# Designing a minibinder against Lon protease 2

Target, Lon protease 2 from Dorea (possibly a single domain of it): MLDSSHYAMLEVKEKVLRYMACQKYLGKNYGAVMLLAGPPGVGKTSIAVSIAKAMGRPCVKISLAGVSDALFLRGTQTVFNNAKPGRIVDALVHGKSFCPLILLDEIDKMGSSIEHGCPENVLLDILDSDRSKFVDNYLGFPLDLSNVIFVATTNSLEPLSPILQDRLDIVELPPYTIRDKKQIVKGYIWPKLIKEYQIEQVDIEEDAIEELIALCPEEGVRDLERICRKICESVISLYQLGVNPPADIASGRAHIVRWTMVLRRPKRSVDLQKCAVEVCHAIA

Starting binder, 63 residues: SYADLSPEERAEVRAQADERLEQELELLVIEGKERAASGRPLSDAEAQRKFERIIERYGAAFR

Predicted starting complex, target first:
Amino acid sequence: MLDSSHYAMLEVKEKVLRYMACQKYLGKNYGAVMLLAGPPGVGKTSIAVSIAKAMGRPCVKISLAGVSDALFLRGTQTVFNNAKPGRIVDALVHGKSFCPLILLDEIDKMGSSIEHGCPENVLLDILDSDRSKFVDNYLGFPLDLSNVIFVATTNSLEPLSPILQDRLDIVELPPYTIRDKKQIVKGYIWPKLIKEYQIEQVDIEEDAIEELIALCPEEGVRDLERICRKICESVISLYQLGVNPPADIASGRAHIVRWTMVLRRPKRSVDLQKCAVEVCHAIA
Amino acid sequence: SYADLSPEERAEVRAQADERLEQELELLVIEGKERAASGRPLSDAEAQRKFERIIERYGAAFR
């Protein structure tokens, strides 16, 4: 028996694999541009990077969050001071490839400008099935982008115009399941953080991970990672106070979670030193 | 070779290649403007091939 979350992940994998196979077989001008849609922290960027790796292409990310100026993408004409190529051309230059994978990140967060045009219109030109005629204002001649793979991301479909959505092959990424979140914390988040904070001797038990997940009612892992970071900082604070948890604190990690939850929601009656002592008594 | 370099050495080689590539791109843009002004514009195909050759020249160093 499969849950809806499991079906959606299988469908995403199948769509991505089909896209890659078609791109390798057909080459230029294959199909619509893929749009990875889903809540923050569900792996949209990592999928794009994985596609680039599997296809042997450099991956260049273009962040569109807060971009309201079409000249950002198209560049400025050489008649103006400080003219420069737009970000599309710049992606080819820095990728050192005329066939990179270009990741158009957070297209739902584009703005518009009366003076300099709407970046959405530039995207519509890129999404045209005949990508052979992209014009950058700095270059002054059209470029054939048909060998470039474009992947876009969005957190939500609602800000996107129907015209833009119609030009995209939308792949919806489901929220992470509880099982997914456990694997991400154990296999990625926690190892990364304990290395970053130089507390690699500190491990996290499954039951502590489960409690953290329950406290973070989110679709991705953004809040979950933030809480894990706070826990690591709290562990360092214990060491600075001369309070060392036992080397074998696996059974105490659920207690560390609760101690950090108290610190995360500070009340006038709770202080860091008191909470550190309570955690150490419970672990001992 | 590039693969044998330290991370710091790779960053320096990449920075030098970026600078040279940008200079060549600027020269291509200037050529395009001069050709247009003289009534002999670069064809779209010719301009594209020139751009691709610039990219390929500097991309090969990183394979």

The site is a hydrophobic patch formed by the target's helical residues V89, L92 and V93 and its loop residues F98, L139, F141 and L143. Around it lie T78, P85, H94, K96, S97, Y138, P142 and D144. The binder covers it with two helices. Below, residues numbered up to 63 are the binder's, and higher numbers are the target's.

All structures and changes in binding described here are computed, not measured. Each mutant is built on the baseline, the best design so far, and compared with it.

## The loops around Y138 and D144

What do Q48->Y and E56->I do to helix 2? Q48 rests against the target's L143 and D144 and hydrogen-bonds to the D144 backbone, while E56 lies against F98. The mutant is predicted to bind far more weakly and is set aside. No reliable placement emerges, but tyrosine may be too bulky and rigid to reproduce the glutamine's backbone bond.

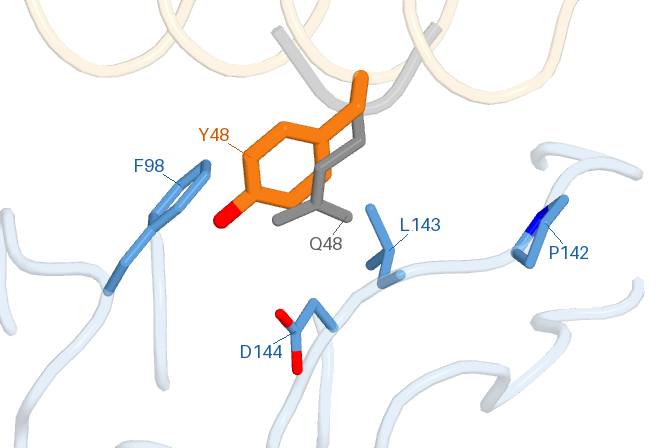
Q48->Y beside the target's F98, P142, L143 and D144, with the old side chain gray, the new one orange and target residues blue. Dashes in these pictures mark polar contacts in a single prediction; the description keeps to bonds found in a majority of the models.

How do L25->R and E26->D fare in helix 1? L25 contacts the target's L139, and E26 only grazes Y138. Predicted affinity decreases sharply, so the baseline stands. The mutant's position on the target is uncertain. One plausible cost is the arginine's charge next to a nonpolar surface.

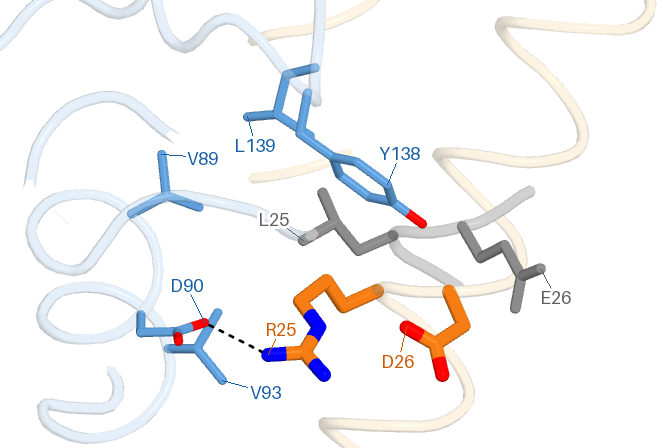
L25->R and E26->D near the target's V89, D90, V93, Y138 and L139.

What happens with A47->W and Q48->R? A47 sits against the target's F141, next to Q48 and its bond to D144. This mutant underperforms badly in silico and is dropped. With no dependable structure, the cause is a guess: two large neighbors may crowd the loop, even though arginine could in principle pair with an aspartate.

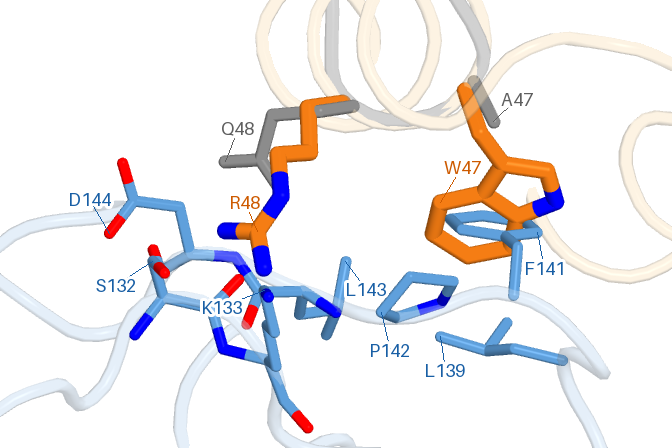
A47->W and Q48->R, overlaid on the baseline's pose, near the target's F141, P142, L143 and D144.

## The K96 rim and the central patch

What follows from E26->H and G59->A? Both old residues are peripheral, E26 brushing the target's Y138 and G59 brushing K96. Predicted affinity increases, and this mutant becomes the baseline. H26 still hardly reaches Y138, but A59 now nestles against K96. The binder's F51, I55 and Y58 pick up L139, F98 and V93 respectively, while L25 loosens from L139, F51 from L92 and I55 from S97. Alanine adds a methyl group and favors a helix more than glycine does, which may explain the gain, though the two edits cannot be separated.

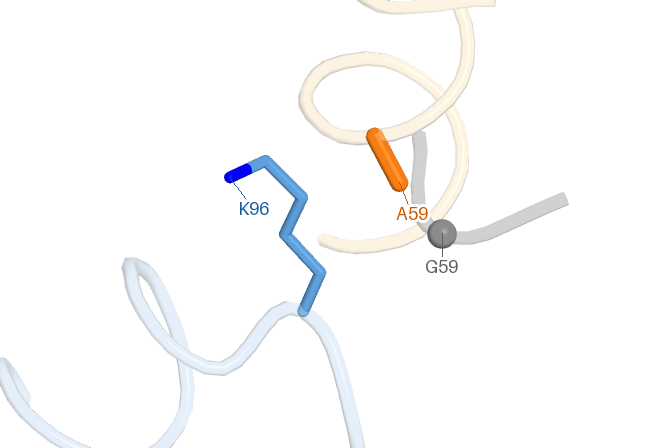
G59->A beside the target's K96.

What is the effect of F51->I with I55->S? F51 spans the target's V89, V93, F98, L139, F141 and L143, and I55 meets L92, V93, K96 and F98. Predicted affinity is much lower, and neither edit is kept. I51 no longer reaches V89 or V93. S55 hydrogen-bonds to the V93 backbone but gives up L92 and K96, and Y58 leaves V93. The new bond probably cannot repay so much lost hydrophobic packing.

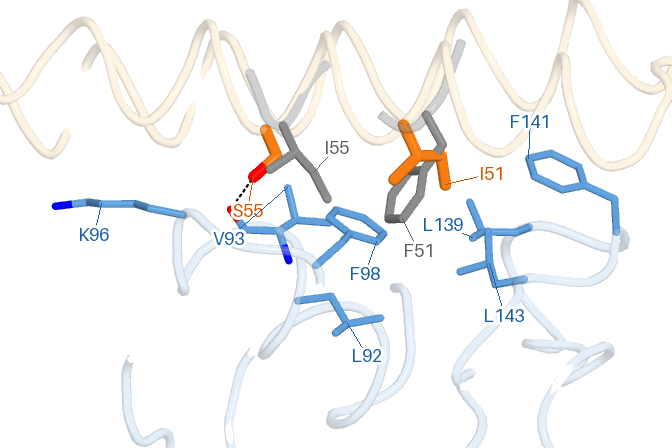
F51->I and I55->S among the target's L92, V93, K96, F98, L139, F141 and L143.

How does the binder respond to K33->E and Q48->L? K33 hydrogen-bonds to the target's T78, and Q48 to the D144 backbone. The mutant is predicted to bind much more weakly, leaving the baseline unchanged. Its docking is unresolved, but both bonds are at risk: glutamate reverses the lysine's charge, and a leucine side chain cannot hydrogen-bond.

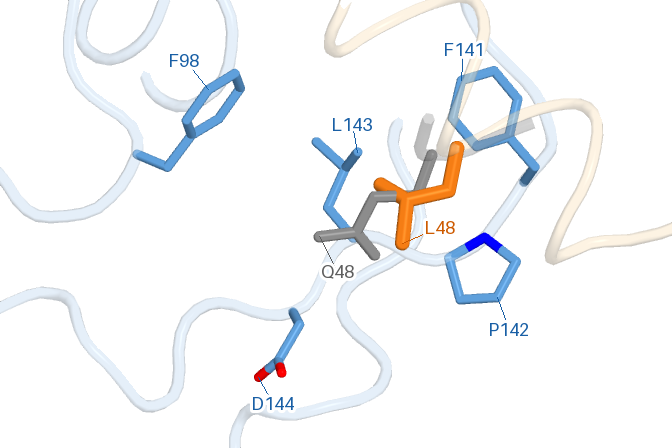
Q48->L near the target's F98, F141, P142, L143 and D144.

Where do F51->Y and A59->G lead? F51 fills the middle of the patch, and A59 leans on the target's K96. The pair underperforms by a wide margin in silico and is discarded. No trustworthy complex is obtained. Burying a hydroxyl among nonpolar residues may be costly, and glycine takes back the methyl group beside K96.

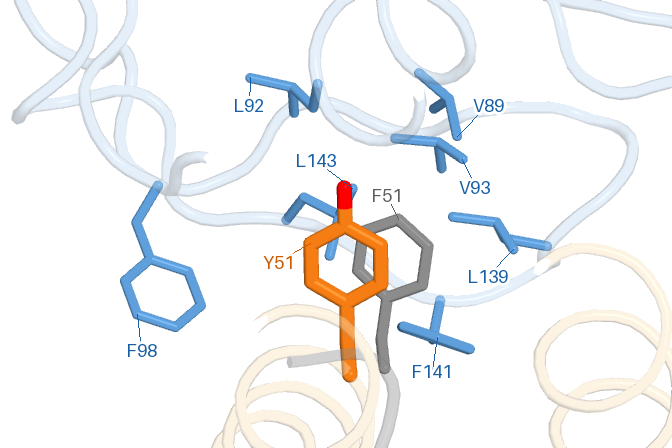
F51->Y amid the target's V89, L92, V93, F98, L139, F141 and L143.

## Helix 1 and the flanks of the patch

What comes of L25->M and A47->L? L25 now only skims the target's P85, Y138 and L139, while A47 touches F141. This mutant outperforms the baseline in silico and replaces it. M25 settles onto P85, L47 keeps the F141 contact, and Q48 regains L143, although F51 leaves F141 and Y58 leaves H94. Methionine's flexible reach and leucine's larger nonpolar surface could each improve the fit.

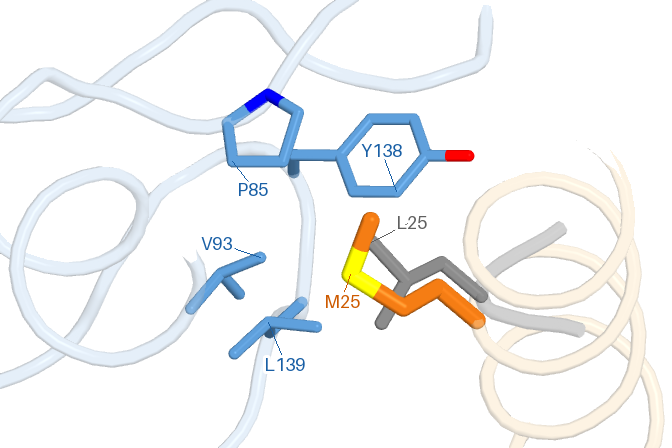
L25->M near the target's P85, V93, Y138 and L139.

And what of S1->G with L21->V? S1, at the start of the chain, has no lasting contact with the target, whereas L21 rests on V93. The mutant is predicted to bind more tightly, so both edits carry forward. G1 is likewise free of steady contacts, V21 stays on V93, and Y58 returns to H94. The contacts do little to explain the gain.

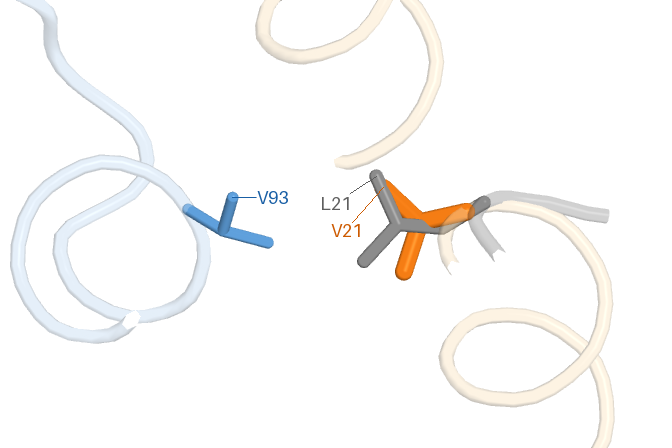
L21->V beside the target's V93.

What changes with Q48->N and I55->L? Q48 lies along the target's F98, L143 and D144 and bonds to the D144 backbone. I55 touches L92, V93, K96, S97 and F98. Predicted affinity is essentially unchanged, and the baseline is retained. N48 loses F98 but hydrogen-bonds to the backbones of both P142 and D144. L55 keeps L92, V93 and F98 while releasing K96 and S97, and H26 gains a bond to Y138. The pair is probably tolerated because it preserves an amide at 48 and a branched hydrophobe at 55.

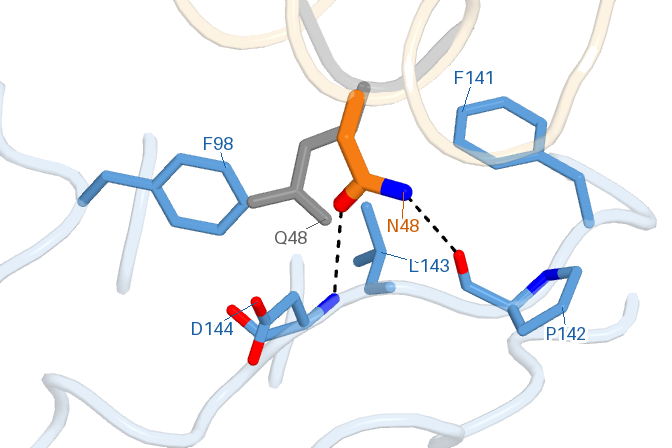
Q48->N near the target's F98, F141, P142, L143 and D144.

## From V93 across to P142

How do E22->Y and F51->Y compare with the baseline? E22 scarcely meets the target's Y138, while F51 contacts V89, V93, F98, L139 and L143. Predicted affinity decreases steeply, and the mutant is rejected. Y22 reaches P85 and V93 and hydrogen-bonds to D90, and the binder's D18 forms a salt bridge with K96. However, Y51 loses V89, V93 and L139, I55 loses L92, and Y58 loses V93. As with the earlier Y51 mutant, the hydroxyl may suit the patch poorly, and new contacts at the rim seem not to compensate.

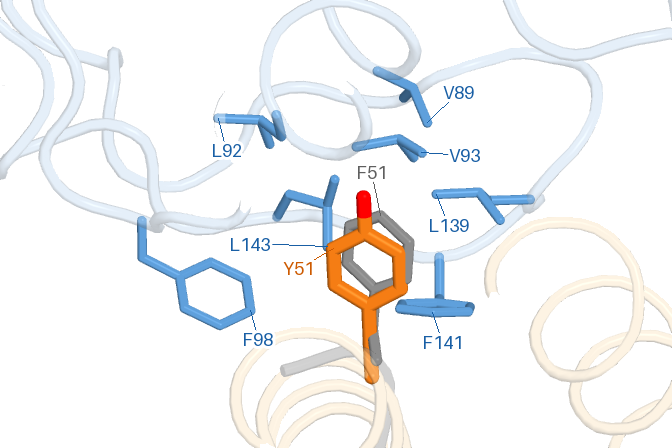
F51->Y surrounded by the target's V89, L92, V93, F98, L139, F141 and L143.

What results from L47->Y and F62->W? L47 lies against the target's F141, and F62 against K96. Predicted affinity is far lower, so the baseline stays. Both new rings keep those partners, while M25 gains L139 and F51 loses V93. Such small shifts do not account for the size of the drop, though the extra bulk may disturb how the helix sits.

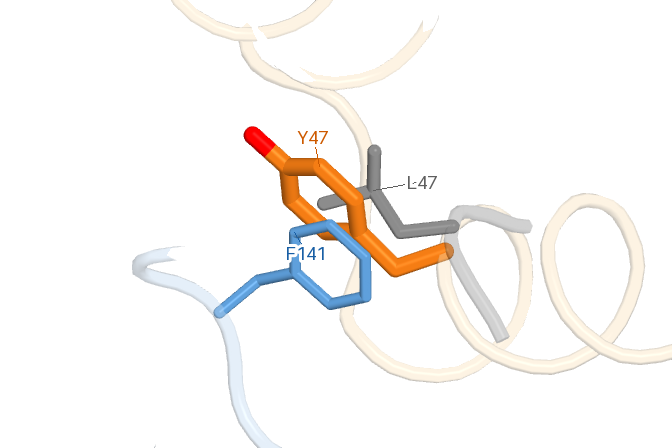
L47->Y next to the target's F141.

What if F51->L is paired with I55->Y, moving the aromatic ring one turn along the helix? F51 covers the center of the patch, and I55 the target's L92, V93, K96, S97 and F98. The mutant underperforms heavily in silico and is not kept. Its binding mode is undetermined. Leucine may underfill the center, while tyrosine may overfill the neighboring space.

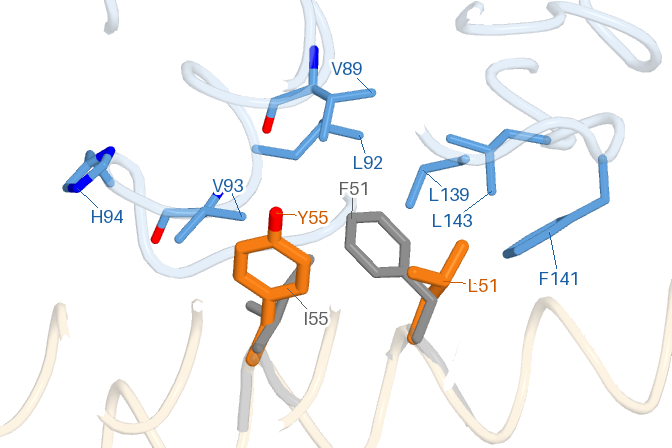
F51->L and I55->Y, overlaid on the baseline's pose, near the target's V89, L92, V93, H94, L139, F141 and L143.

How do M25->Q and D44->Y play out? M25 rests on the target's P85, and D44 on P142. The mutant is predicted to bind far more weakly, and the baseline holds. No convincing arrangement is found. Glutamine resembles methionine in length but is polar, which may be unfavorable here, as arginine may have been. The bulk of Y44 could equally be responsible.

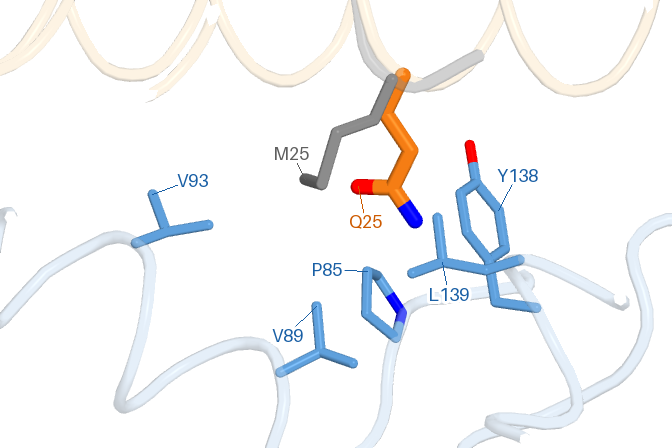
M25->Q, overlaid on the baseline's pose, near the target's P85, V89, V93, Y138 and L139.

## The whole interface

The best design carries S1->G, L21->V, L25->M, E26->H, A47->L and G59->A. Its predicted affinity is far higher than that of the starting binder, and its interface is modelled with confidence.

Final binder: GYADLSPEERAEVRAQADERVEQEMHLLVIEGKERAASGRPLSDAELQRKFERIIERYAAAFR

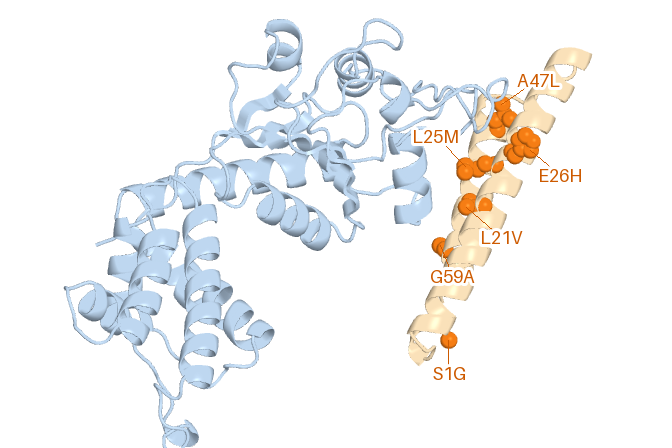
The final complex, with the target pale blue, the binder pale orange and side chains that differ from the start as orange spheres.

## What this target wants

Every edit came with a partner, so preferences at single positions are inferences. The predictions favor a hydrophobic center on helix 2: phenylalanine at 51 against the target's V89, V93, F98, L139 and L143, and isoleucine, or perhaps leucine, at 55. They also favor an amide at 48, glutamine or asparagine, bonding to the D144 backbone.

Around that center, the predictions favor moderate nonpolar side chains: V21 on the target's V93, M25 on P85, L47 on F141 and A59 on K96. The modelled interface also relies on L28 and V29 along the Y138 to F141 loop, Y58 and F62 near K96, and hydrogen bonds from K33 to T78 and from D18 to H94.

The predictions argue against tyrosine or smaller side chains at 51, serine or tyrosine at 55, losing the amide at 48, polar residues at 25 and large aromatic rings at 47.